Engineer: The target is a nuclear transport factor 2 family protein from Actinomycetes: MTDAELVRRYVDIYNSGDAAALGVFYAADVVLVDPMSPEPMKGREAVLATASAFRRAFPDMLWTLTGDPVVGSGAIAWELHATGTMTGPMPGPDGEILATGKPFAVDMAIFWTLGTGDLIVEECAYFDSTGMLAQLGLMG

The starting antibody Fv, with heavy (HC) and light (LC) chains each numbered sequentially, is: VH: QVQLQQSGPELVKPGASVKISCKASGYTYLMDYANWVKQRPGQGLEWIGRILLLNGEINYSEKFKGKATLTADKSSSTAYMHLSSLTSVDSAVYFCARLFLALFSKDFKVYWGQGTSVTVSS VL: DILLTQSPAILSVSPGERVSLSCRASQSVDNYLHWYQQRTNGSPRPLIKYASTLASGIPSRFSGSGSGTDFTLNINSVESEDIADYFCQQAKNGIYTFGAGTKLELK

Analyst: Every structure and binding verdict here comes from prediction, not measurement.

Engineer: Rate LC Tyr32His as positive, negative, or null for predicted affinity.

Analyst: Negative, by prediction. This CDR-L1 tyrosine lies against the target's Pro93, Asp94 and Gly95, and with histidine no reliable pose emerges. The smaller, more polar ring probably covers that loop less well.

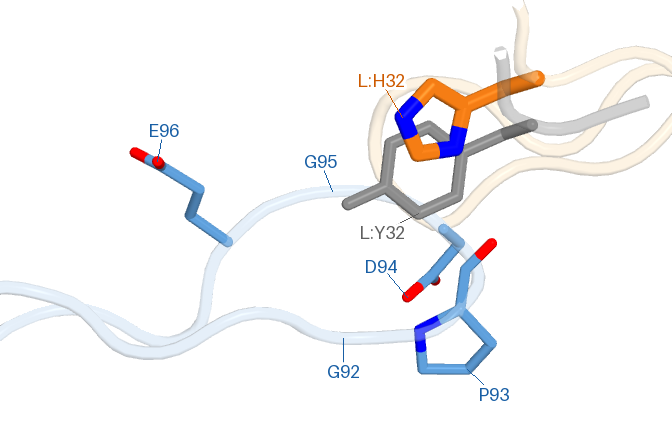
LC Tyr32His is shown beside target Gly92 to Glu96, with the old side chain gray, the new one orange and target residues blue. Only one of the repeated predictions is pictured each time, with dashes for its possible hydrogen bonds; only those that persist from model to model count as bonds in the text.

Engineer: Explain what HC Phe104Leu does to binding.

Analyst: It greatly impairs predicted binding. From CDR-H3, the phenylalanine reaches a hydrophobic pocket formed by target Met36, Phe54, Ala57, Phe58, Met90 and Met132. The leucine candidate cannot be placed with confidence, suggesting that the pocket needs the ring's size and flat shape as well as its hydrophobicity.

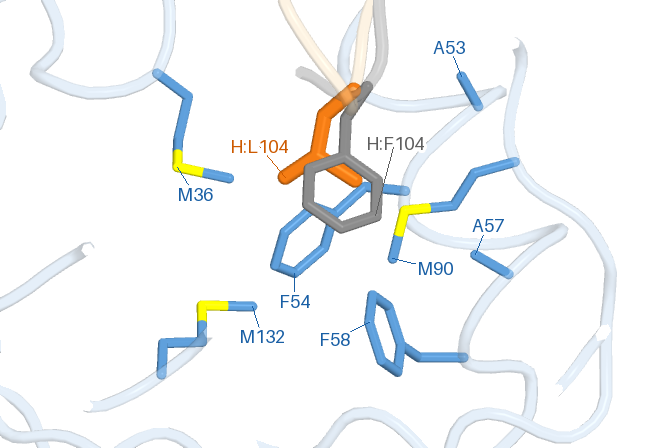
HC Phe104Leu is shown among target Met36, Phe54, Phe58 and Met90.

Engineer: Are HC Leu30Gln, Ala102Trp and Phe104Trp together predicted to weaken binding?

Analyst: Yes, predicted binding is far weaker. The original residues meet target Leu133, Ser37 and the hydrophobic pocket, respectively, while the candidate has no dependable pose. Two tryptophans may overcrowd CDR-H3, but no single mutation can be blamed.

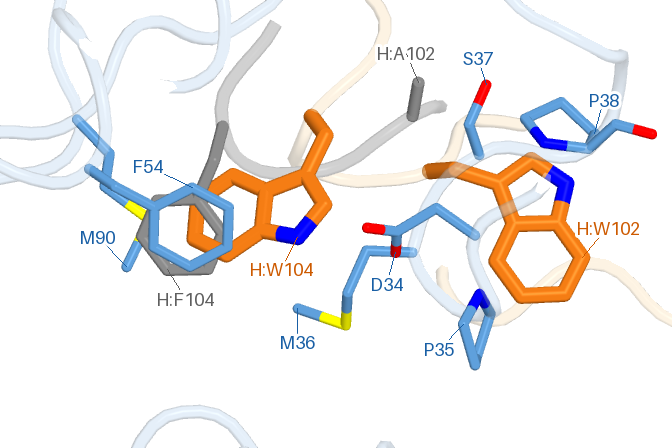
HC Phe104Trp and Ala102Trp are shown near target Met36, Ser37, Phe54 and Met90.

Engineer: Is binding preserved with HC Met31Phe, HC Asp107Asn and LC Ala91Asn?

Analyst: Preserved and improved, in the prediction. HC Phe31 rests on target Leu133, which methionine only grazes. LC Asn91 hydrogen-bonds to the target's Pro93 backbone, as alanine's side chain cannot. HC Asn107 removes a negative charge near target Glu39, perhaps easing repulsion.

Nearby, LC Lys49 gains a salt bridge to target Glu39 and LC Tyr50 a hydrogen bond to target Pro93, though some packing elsewhere is lost. The credit cannot be divided, and all three mutations enter the template, the best design so far.

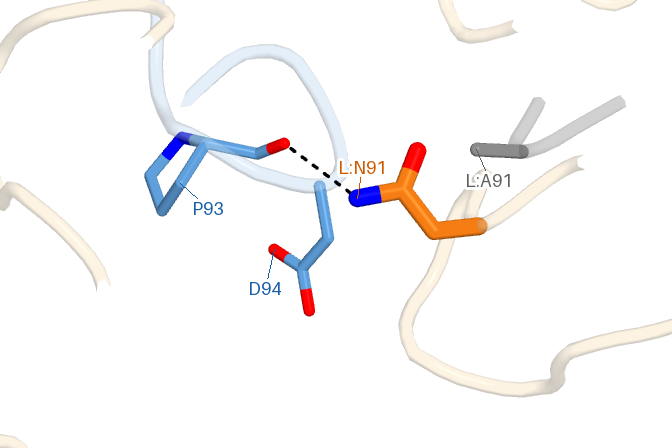
LC Ala91Asn is shown beside target Pro93 and Asp94.

Engineer: Rate HC Arg50Asn, HC Phe104Tyr and LC Lys92Arg: does the set help, hurt, or make no difference?

Analyst: It is predicted to hurt badly, leaving no trustworthy pose. Asparagine cannot replace the salt bridge from HC Arg50 to target Asp94, and tyrosine would bring a hydroxyl into the hydrophobic pocket. Either could matter more than changing LC Lys92, which only brushes target Asp94.

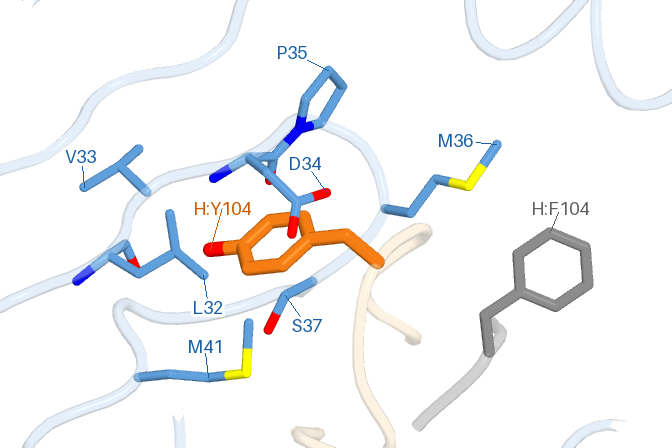
HC Phe104Tyr is laid onto the template's pose near target Leu32 to Ser37 and Met41.

Engineer: Are HC Tyr29Phe, Leu101Phe and Ala102Ser together positive, negative, or null for modelled affinity?

Analyst: Strongly negative, by prediction, and the pose is uncertain. HC Tyr29 in CDR-H1 hydrogen-bonds to the target's Met36 backbone, and phenylalanine lacks the hydroxyl for that. HC Leu101 sits on target Pro93, where a ring may fit poorly, while HC Ala102 makes only glancing contact. Their effects cannot be separated here.

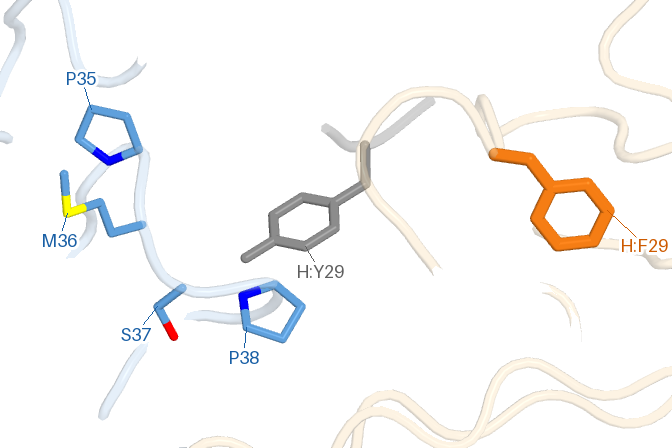
HC Tyr29Phe is laid onto the template's pose beside target Pro35 to Pro38.

Engineer: Explain what HC Ala102Ser, HC Leu103Phe and LC Gly94Lys do to binding.

Analyst: They greatly enhance modelled binding, and all join the template. HC Phe103 keeps leucine's backbone hydrogen bond to target Met36 and extends its packing from target Ile97 and Leu133 to Met36 and Leu138. HC Ser102 touches as lightly as alanine, and LC Lys94 trades a backbone hydrogen bond to target Asp94 for packing. HC Asn107 also gains a hydrogen bond to target Glu39. Fuller hydrophobic coverage is a plausible cause, though no mutation is isolated.

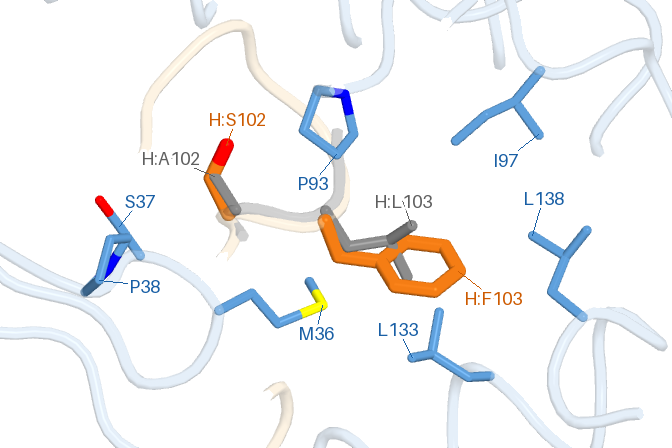
HC Leu103Phe and Ala102Ser are shown with target Met36, Ile97, Leu133 and Leu138.

Engineer: Is HC Tyr29Thr with LC Lys92Ile and Asn93Gly expected to bind less well than the template?

Analyst: Yes, it is predicted to bind much less well. HC Tyr29 hydrogen-bonds to the backbone of target Met36 and Ser37 and leans on Pro38, whereas the short threonine makes no lasting contact. Both LC positions keep their contacts with target Asp94, so the lost tyrosine is the likeliest cause.

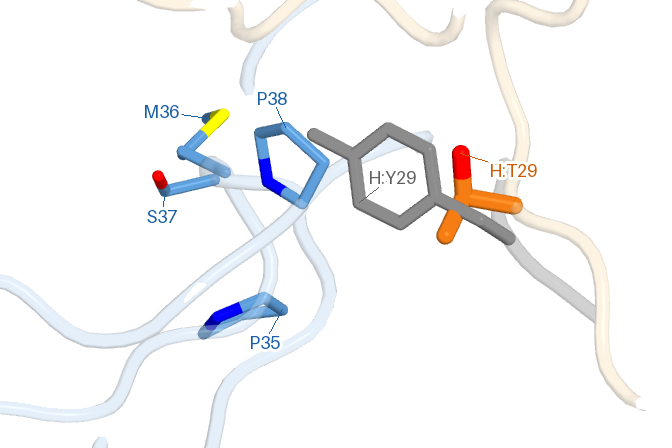
HC Tyr29Thr is shown beside target Pro35 to Pro38.

Engineer: Is binding preserved with HC Tyr29Phe, HC Leu54Asp and LC Tyr32Arg?

Analyst: No, predicted binding is sharply reduced, with no credible pose. The candidate removes the HC Tyr29 hydroxyl, puts a charge where HC Leu54 meets target Met139, and replaces the LC tyrosine that now hydrogen-bonds to the backbone of target Gly92 and Gly95. Any of these could contribute.

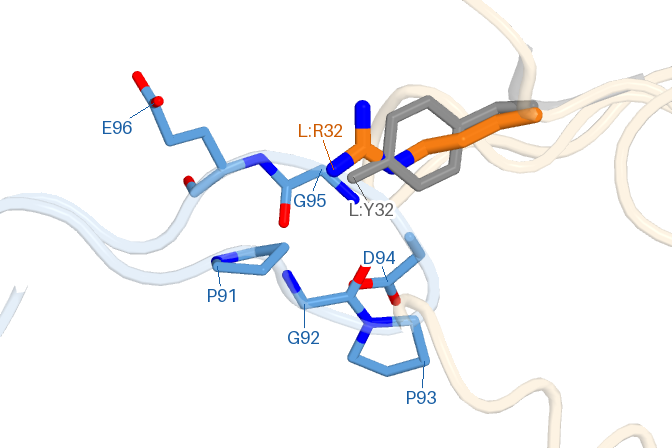
LC Tyr32Arg is laid onto the template's pose beside target Pro91 to Glu96.

Engineer: Rate HC Tyr27Ile, Phe31Thr and Phe108Asp: helpful, harmful, or neutral?

Analyst: Very harmful, as computed. HC Phe31 covers target Met36 and Leu133, while threonine meets Met139 instead. HC Asp108 touches only lightly, like the phenylalanine, but puts an acid near target Glu39. Neither residue at HC 27 holds a contact, so lost packing and charge repulsion are the likelier explanations.

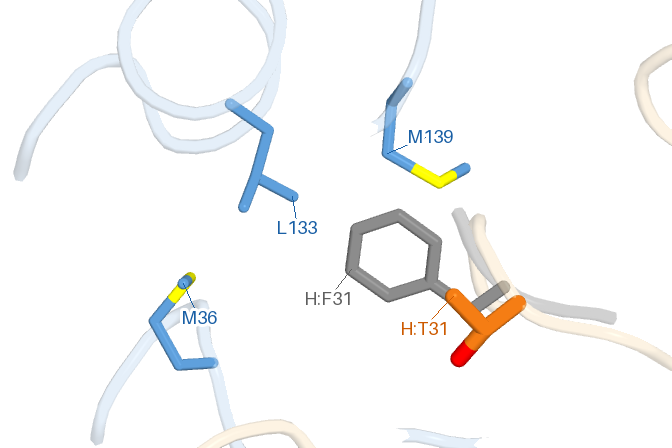
HC Phe31Thr is shown with target Met36, Leu133 and Met139.

Engineer: Rate HC Tyr27Lys, HC Phe100Ile and LC Tyr50Asn as positive, negative, or null.

Analyst: Strongly negative for predicted affinity. HC Ile100 packs more closely on target Pro38, and HC 27 still has no stable contact. However, LC Asn50 loses tyrosine's packing and hydrogen bond at target Pro93, and the unchanged HC Tyr29 loses its bonds to the target backbone. Those losses apparently outweigh the added packing.

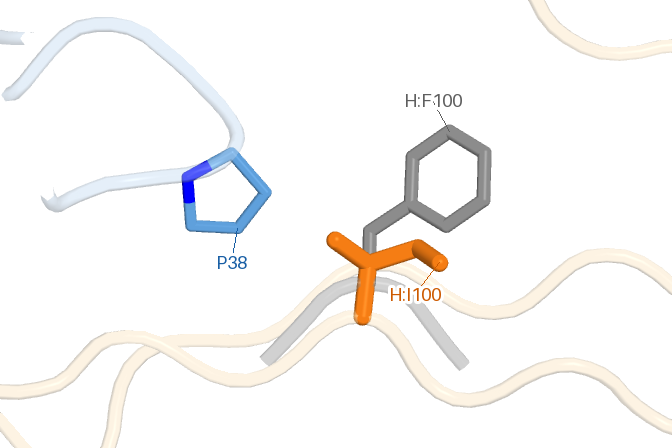
HC Phe100Ile is shown beside target Pro38.

Engineer: Explain what HC Leu30Val, Phe31Tyr and Phe104Gly do to binding.

Analyst: They severely impair modelled binding. Glycine has no side chain and merely skims the pocket that HC Phe104 fills, probably the main cost. In addition, HC Tyr31 keeps target Leu133 but loses Met36, and HC Val30 meets target Leu133 in place of Thr130.

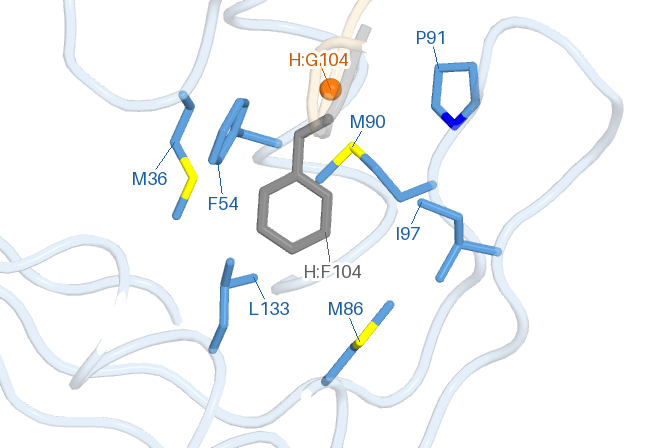
HC Phe104Gly is shown among target Met36, Phe54, Met90, Ile97 and Leu133.

Engineer: Is HC Leu30Asp predicted to weaken binding?

Analyst: No, better binding is predicted, and Asp30 enters the template. Both side chains rest against target Thr130, and neighbouring HC Phe31 gains contact with target Met139. A polar residue may suit this polar edge of the helix better, though the contacts explain the gain only partly.

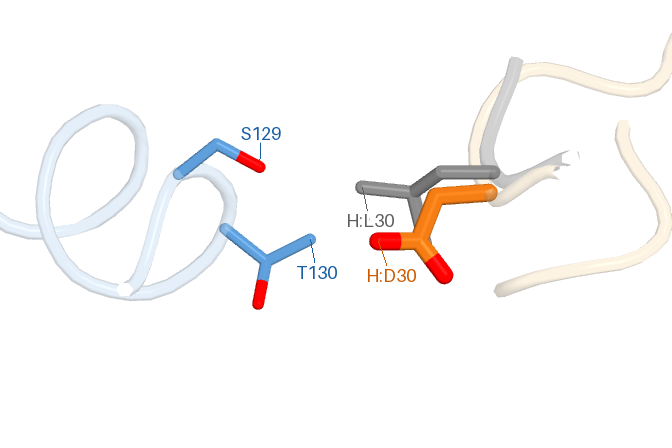
HC Leu30Asp is shown beside target Ser129 and Thr130.

Engineer: Is binding preserved with HC Phe100Lys?

Analyst: Yes, essentially preserved in the prediction. Either side chain only brushes target Pro38, which may be why such different chemistry is tolerated. The template keeps phenylalanine.

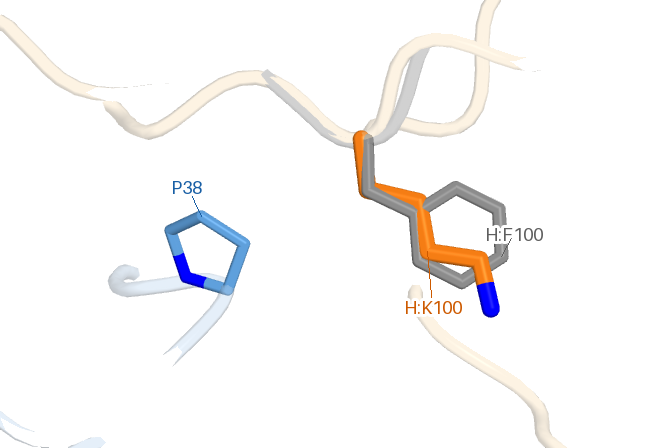
HC Phe100Lys is shown beside target Pro38.

Engineer: Do HC Tyr29Asn, Phe31Tyr and Phe104Trp help, hurt, or change nothing?

Analyst: They are predicted to hurt a great deal. HC Asn29 loses tyrosine's bonds to the target backbone, and HC Tyr31 retains only target Leu133. HC Trp104 still meets target Met36, Phe54 and Met90 and adds Phe127, but gives up Ile97, Leu133, Leu136 and Leu138. The larger ring seems to sit differently, although all three mutations may contribute.

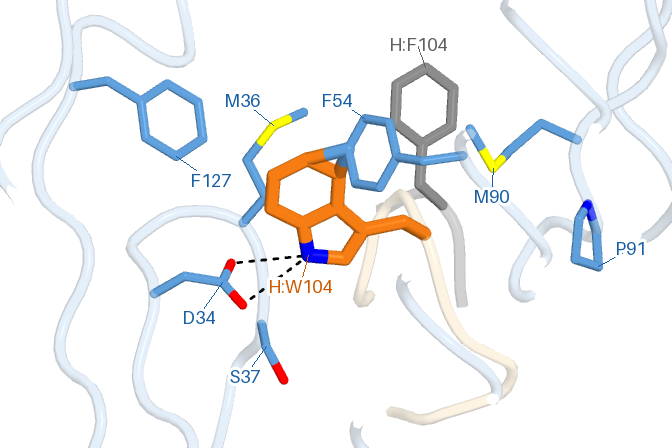
HC Phe104Trp is shown among target Met36, Phe54, Met90 and Phe127.

Engineer: Rate HC Tyr29Lys, HC Leu54Phe and LC Tyr32Arg as positive, negative, or null for predicted affinity.

Analyst: Strongly negative, as computed. HC Lys29 and LC Arg32 still hydrogen-bond to the target backbone, but lose the tyrosines' packing on target Pro38 and Pro93. HC Phe54 adds contact with target Met139, while HC Phe104 loses some pocket contacts. This suggests that hydrogen bonds alone do not replace rings lying against prolines.

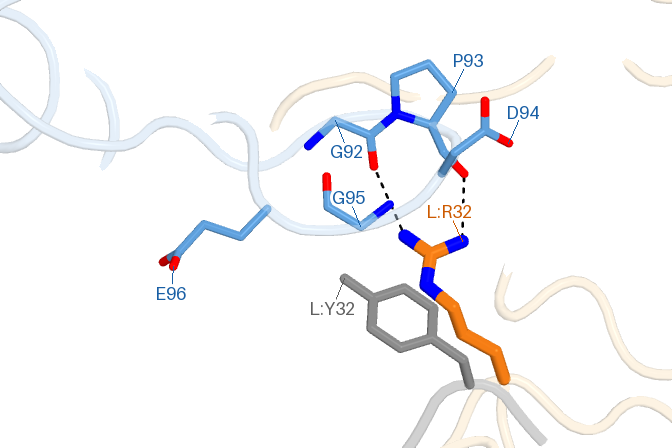
LC Tyr32Arg is shown beside target Gly92 to Glu96.

Engineer: Explain what HC Asp30Lys does to binding.

Analyst: It leaves predicted binding about unchanged, so aspartate stays. Lysine only grazes target Ser129 and Thr130, whereas aspartate rests on Thr130. Since opposite charges fare alike, the gain over leucine probably reflects polarity more than a particular charge.

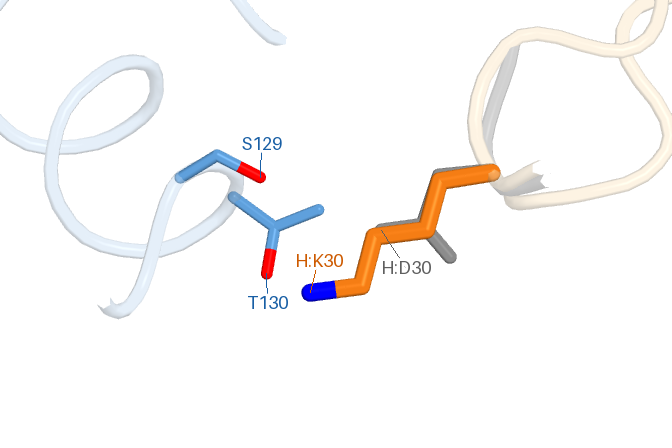
HC Asp30Lys is shown beside target Ser129 and Thr130.

Engineer: Which design comes out best overall?

Analyst: The template carrying HC Leu30Asp, Met31Phe, Ala102Ser, Leu103Phe and Asp107Asn, with LC Ala91Asn and Gly94Lys. It is predicted to bind far better than the starting design, through a confidently modelled interface. Its sequence is: VH: QVQLQQSGPELVKPGASVKISCKASGYTYDFDYANWVKQRPGQGLEWIGRILLLNGEINYSEKFKGKATLTADKSSSTAYMHLSSLTSVDSAVYFCARLFLSFFSKNFKVYWGQGTSVTVSS VL: DILLTQSPAILSVSPGERVSLSCRASQSVDNYLHWYQQRTNGSPRPLIKYASTLASGIPSRFSGSGSGTDFTLNINSVESEDIADYFCQQNKNKIYTFGAGTKLELK

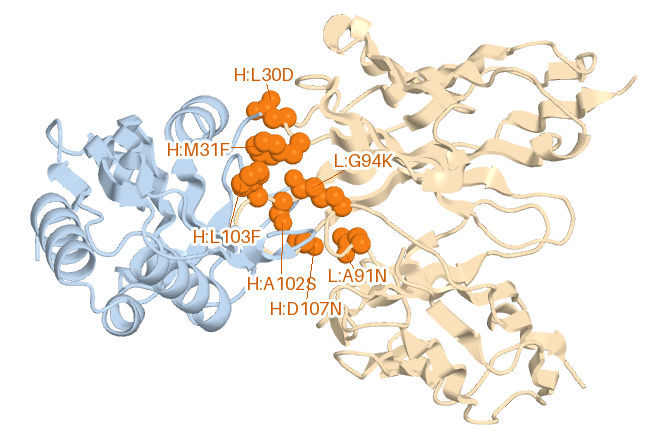
The whole final complex is shown with the target pale blue, the binder pale orange and side chains that differ from the start as orange spheres.

Engineer: What does this target want from a binder?

Analyst: The predictions favor a hydrophobic centre built from phenylalanines. HC Phe104 fills the pocket around target Met36, Phe54 and Met90, and HC Phe103 and Phe31 extend the coverage over target Leu133, although those two arrive alongside other mutations.

On the target's loops, they favor tyrosines that both lie against proline and hydrogen-bond to backbone: HC Tyr29 at target Met36 to Pro38, and LC Tyr32 and Tyr50 around target Pro93, supported by LC Asn91. The target's acids have basic partners, HC Arg50 for Asp94, and HC Lys109 and LC Lys49 for Glu39. At the rim, HC 30 accepts either charge, and HC 100 tolerates lysine.

The predictions argue against shrinking HC Phe104 or swapping LC Tyr32 for histidine. With less certainty, because the mutations come in groups, they also argue against a larger or more polar ring at HC 104, replacing HC Tyr29, HC Phe31 or LC Tyr50, and placing an acid near target Glu39.